Q: What is the target, and where does the binder sit?

A: The target is a bacterial aspartate kinase. A 67-residue minibinder lies against one of its helices, the neighboring strand and the adjoining loops.

Q: The target sequence is: MLPEEVAPVAEERVSFERERGVSAIVVSPEVAYLFVRVPHPVEVPLQRLAILGTLQEAGISIFLIKLQRLGLSFGVQATDMERTRAVLERAGFQVTVKPHRVMVSVFAQNMRELHGVLARIAEIMYESGTAIEQISDAHDRVTCLIEASKAPQVVARLRRAFRLRERAIRWQAQQPTTAR

The starting binder is: MEELKEKIRKLLKSKGYSDEDIEIIVDSAMENMYDGLEAYYLAAEFDDKLILFRYDKLTKIVKLIEQ

How should I read the results?

A: The structures are computed, so every effect on binding is a prediction rather than a measurement. Each variant is compared with the working design, the best one so far.

Q: What happens with N32H, L50I and R54P together?

A: The binder's loop residue Asn32 hydrogen-bonds to the backbone of target Gly116. On its third strand, Leu50 rests against target Leu118 and Ile135, while Arg54 touches target Tyr126 and forms a salt bridge with Glu127. The variant is far inferior by the score and has no reliable pose. Proline may disrupt the strand, but the three effects cannot be separated.

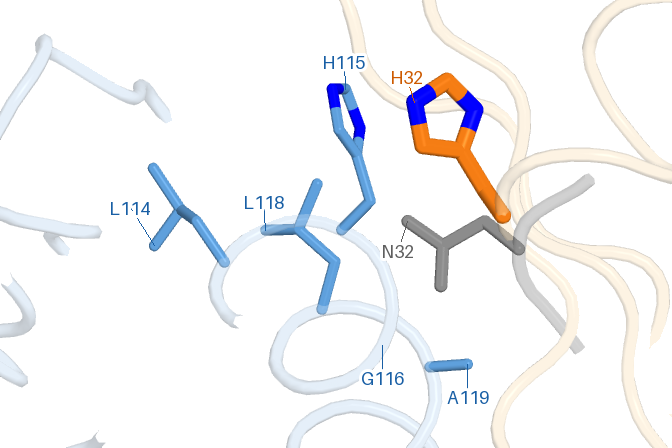
N32H is overlaid on the earlier pose near target Gly116 and Ala119, with the old side chain gray, the new one orange and target residues blue. Only one of the repeated predictions is pictured each time, with dashes for its possible hydrogen bonds; the text counts only contacts that most of the models share.

Q: What about N32L alone, replacing the amide that bonds to target Gly116?

A: By the score it is far inferior, and the binder's placement is uncertain. Leucine is similar in size, but its side chain cannot hydrogen-bond, which probably explains the loss.

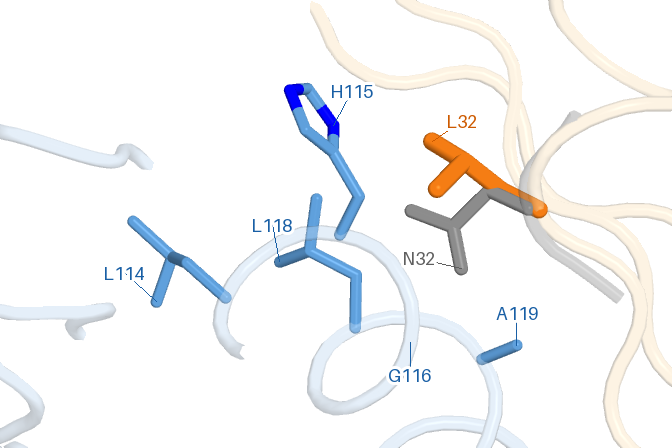
N32L is laid onto the earlier pose beside target His115, Gly116 and Ala119.

Q: And Y34V, on the binder's first strand?

A: Tyr34 lies against target Ala119, Arg120 and Glu123, and hydrogen-bonds to Arg120. Valine is inferior by the score, with no dependable pose. A short, nonpolar side chain presumably cannot supply that bond.

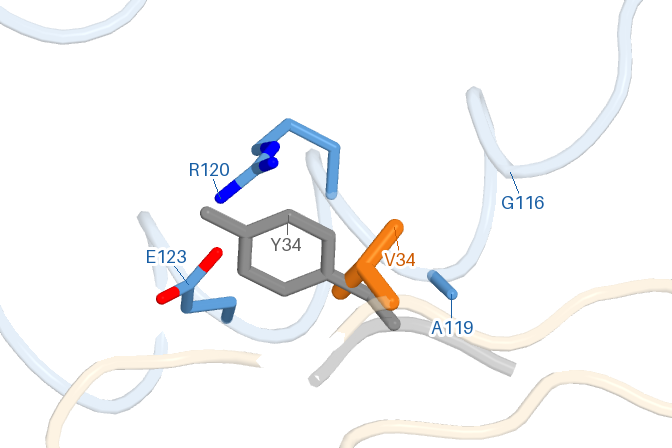
Y34V is shown with target Ala119, Arg120 and Glu123.

Q: How does N32W fare, with a large ring replacing the partner of target Gly116?

A: It comes out far inferior by the score and cannot be placed with confidence. Tryptophan can donate a hydrogen bond, but likely lacks the compact shape needed so near the target backbone.

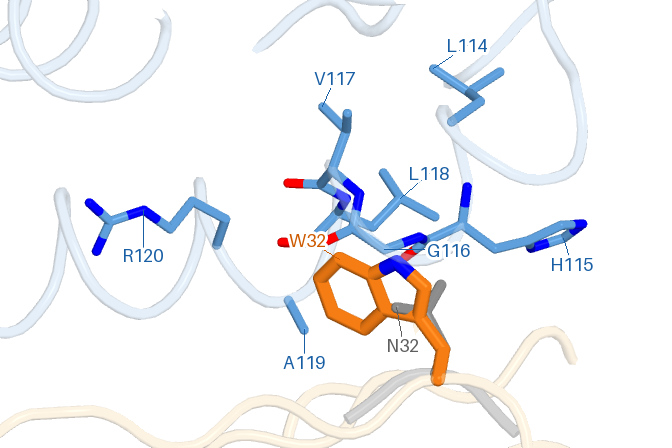
N32W is overlaid on the earlier pose near target His115, Gly116 and Val117.

Q: Y34F keeps the ring that meets the target helix but drops the hydroxyl. What follows?

A: This variant is far inferior by the score, and its pose is unresolved. Both replacements of Tyr34 remove the hydroxyl, suggesting that the bond to target Arg120 matters. The contacts do not explain why phenylalanine fares worse than valine.

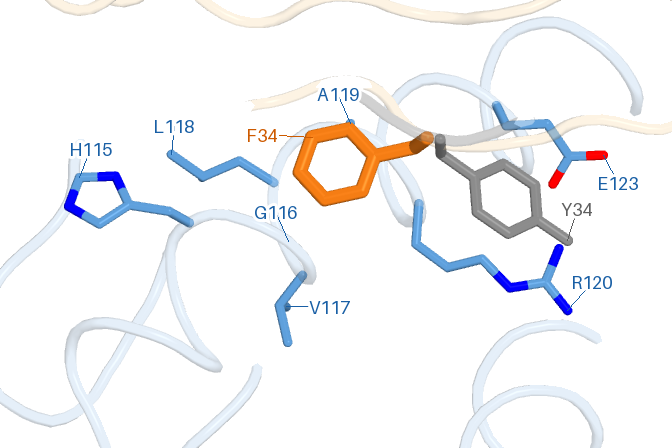
Y34F is laid onto the earlier pose by target Ala119, Arg120 and Glu123.

Q: What about L50F, where leucine touches target Leu118 and Ile135?

A: It is far superior by the score and becomes the working design. Phe50 keeps both contacts and reaches target Asp137. Binder Leu52 now also meets target Ile135, and a backbone hydrogen bond links binder Asp48 with target Lys66. The broader ring probably covers this hydrophobic patch more fully.

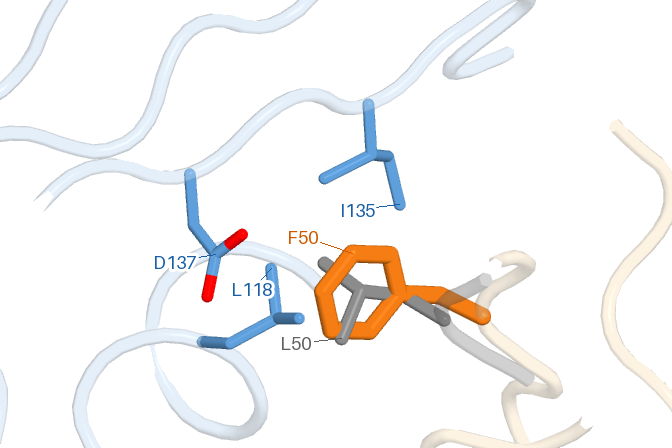
L50F is shown with target Leu118, Ile135 and Asp137.

Q: What do L58K, V62A and K63E do together?

A: Binder Leu58 sits in a loop, and Val62 and Lys63 on the fourth strand, none in lasting contact with the target. The combination is superior by the score, so all three carry forward. Glu63 hydrogen-bonds to target Tyr126, while the other two still make no consistent contact. That bond may help, though no replacement is tested alone.

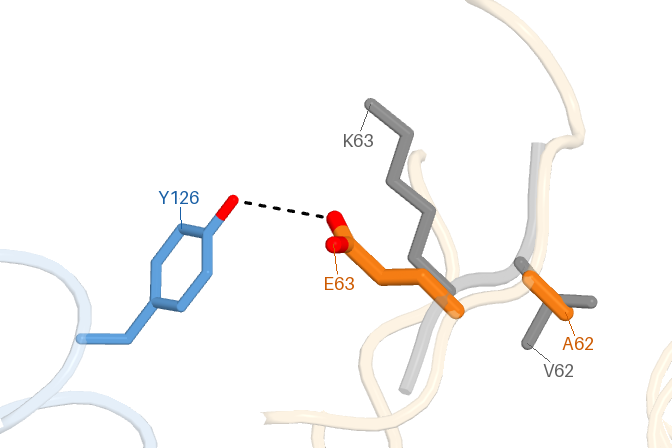
K63E and V62A are shown with target Tyr126.

Q: And D35E, on the first strand?

A: Binder Asp35 has no stable target partner. Lengthening it gives a variant inferior by the score. Glu35 finds no partner either, but binder Asn32 shifts its packing from target Gly116 to His115 and loses a backbone bond to target Ala119 that the working design makes. That may outweigh binder Ala43 gaining contact with Ala119 and binder Glu38 losing its like-charge approach to target Glu127.

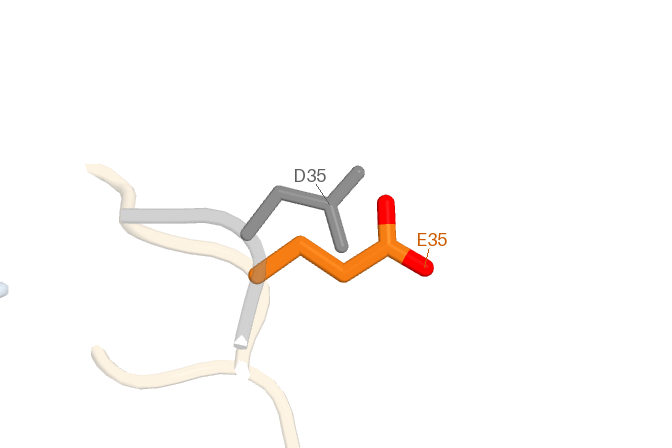
D35E is shown with no target residue near enough to draw.

Q: What about Y41F, A43W and R54E?

A: On the binder's second strand, Tyr41 contacts target Ala119, Glu123 and Tyr126 and hydrogen-bonds to Glu127, while Ala43 meets target Leu118. Binder Arg54 rests on target Tyr126. The trio is far inferior by the score, with no trustworthy pose. A lost hydroxyl, crowding by tryptophan or added negative charge near target Glu127 could each contribute.

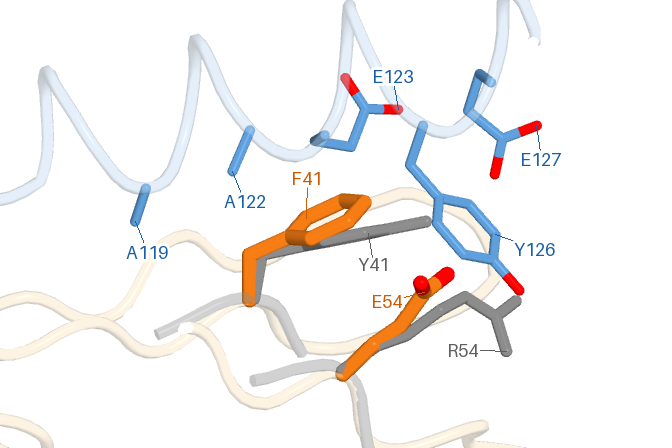
Y41F and R54E are overlaid on the earlier pose near target Glu123, Tyr126 and Glu127.

Q: And Y41W with E45M and L52Y?

A: Besides Tyr41 against the target helix, this changes binder Glu45, near the like-charged target Asp137, and binder Leu52, which touches target Leu118, Ala122 and Ile135. By the score, the result is far inferior, and no clear pose emerges. The larger rings may overfill a closely fitted surface.

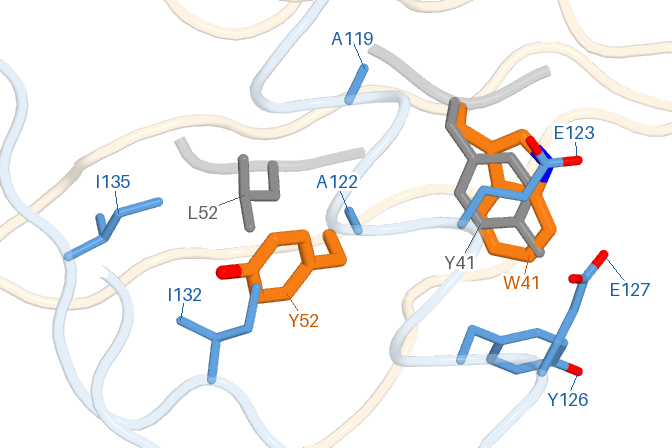
Y41W and L52Y are shown with target Ala122, Tyr126 and Ile135.

Q: Does reversing a charge with K10E matter?

A: Lys10, in the binder's first helix, makes no persistent target contact. The score is essentially unchanged, and the working design keeps lysine. Glu10 also has no steady partner, so the charge here probably matters little.

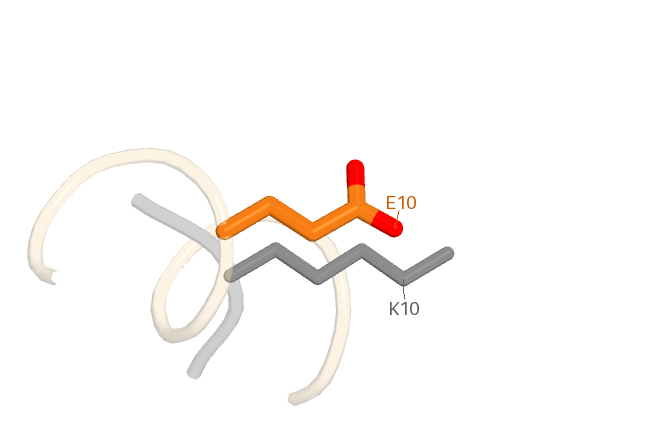
K10E is shown without any target residue in drawing range.

Q: What happens with N32E, R54D and I65V?

A: Binder Asn32 bonds to the backbone of target Gly116 and Ala119, while binder Arg54 and the loop residue Ile65 lean on target Tyr126. This variant is far inferior by the score, and its placement is unreliable. Losing the amide would fit the other Asn32 results, though two added acids facing an acidic site may also hurt.

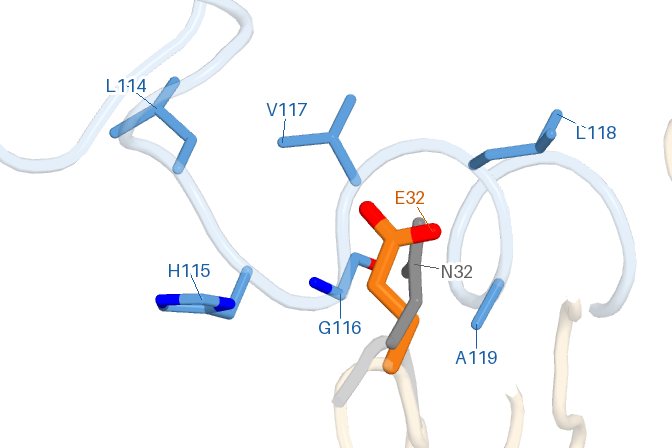
N32E is laid onto the earlier pose beside target Gly116 and Ala119.

Q: What if F50L restores leucine where the ring meets target Leu118, Ile135 and Asp137?

A: The reversal is inferior by the score, so Phe50 stays. Leu50 touches those three and target Ser136, and binder Gln67 gains contact with Ile135, but binder Leu52 loses target Leu118. Snugness of fit seems to matter more than how many neighbors are touched.

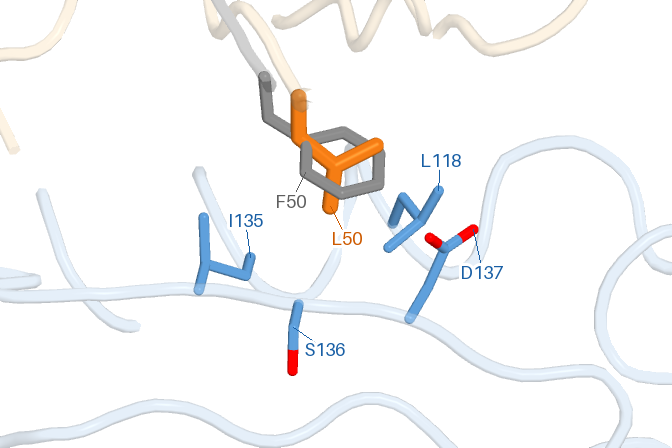
F50L is shown with target Leu118, Ile135, Ser136 and Asp137.

Q: How about L42I, E45F and E63D?

A: Binder Leu42 grazes target Ala119, Glu45 lies near target Asp137, and Glu63 bonds to target Tyr126. Together the replacements are far inferior by the score, leaving no convincing pose. Phenylalanine might crowd the interface, or the shorter aspartate might miss Tyr126, but the cause is not isolated.

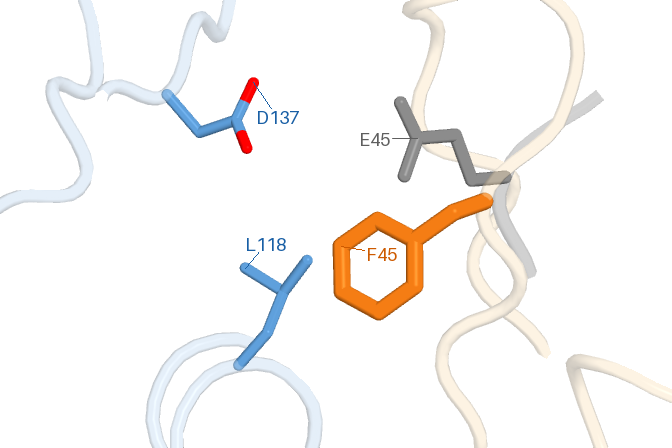
E45F is shown with target Leu118 and Asp137.

Q: And Q67E, at the binder's C-terminus?

A: Gln67 only brushes target Ile132, Glu133 and Ile135. Glutamate here is far inferior by the score. It still skims Ile132 and Glu133, but no longer Ile135. Repulsion from Glu133 is plausible, although such light contacts hardly explain so large a drop.

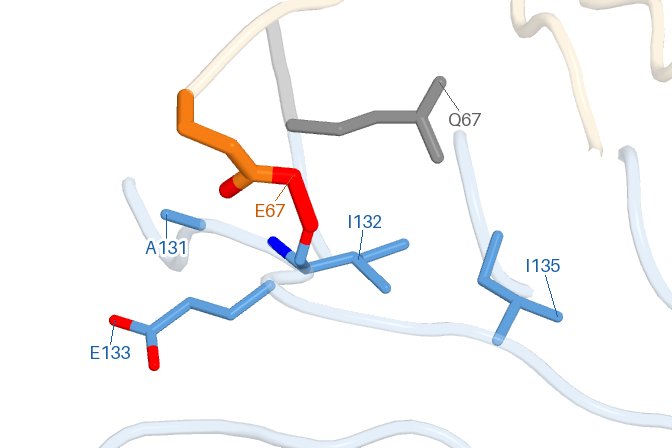
Q67E is shown with target Ile132, Glu133 and Ile135.

Q: Which design ranks highest overall?

A: The one carrying L50F, L58K, V62A and K63E. It is far superior to the start by the score, and its predicted interface is confident. Its sequence is: MEELKEKIRKLLKSKGYSDEDIEIIVDSAMENMYDGLEAYYLAAEFDDKFILFRYDKKTKIAELIEQ

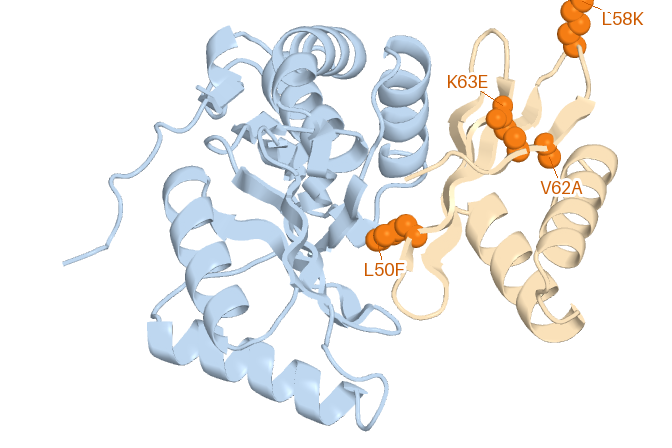
The whole final complex is shown with the target pale blue, the binder pale orange and side chains that differ from the start as orange spheres.

Q: What does this target want from a binder?

A: The predictions favor hydrophobic cover for target Leu118 and Ile135, with phenylalanine at binder position 50, accompanied by Leu52 and a small Ala43. They also favor precise polar contacts: the compact amide of binder Asn32 against the backbone of target Gly116 and Ala119, and the hydroxyl-bearing Tyr34 against target Arg120. Binder Tyr41, Arg54, Glu63 and Ile65 surround target Tyr126 and look worth keeping, though they are only tested in combinations.

The predictions argue against replacing Asn32 or Tyr34, lengthening binder Asp35, or putting an acid at position 67 near target Glu133. More tentatively, they disfavor bulkier rings at binder positions 41, 43, 45 and 52, and proline or an acid at 54.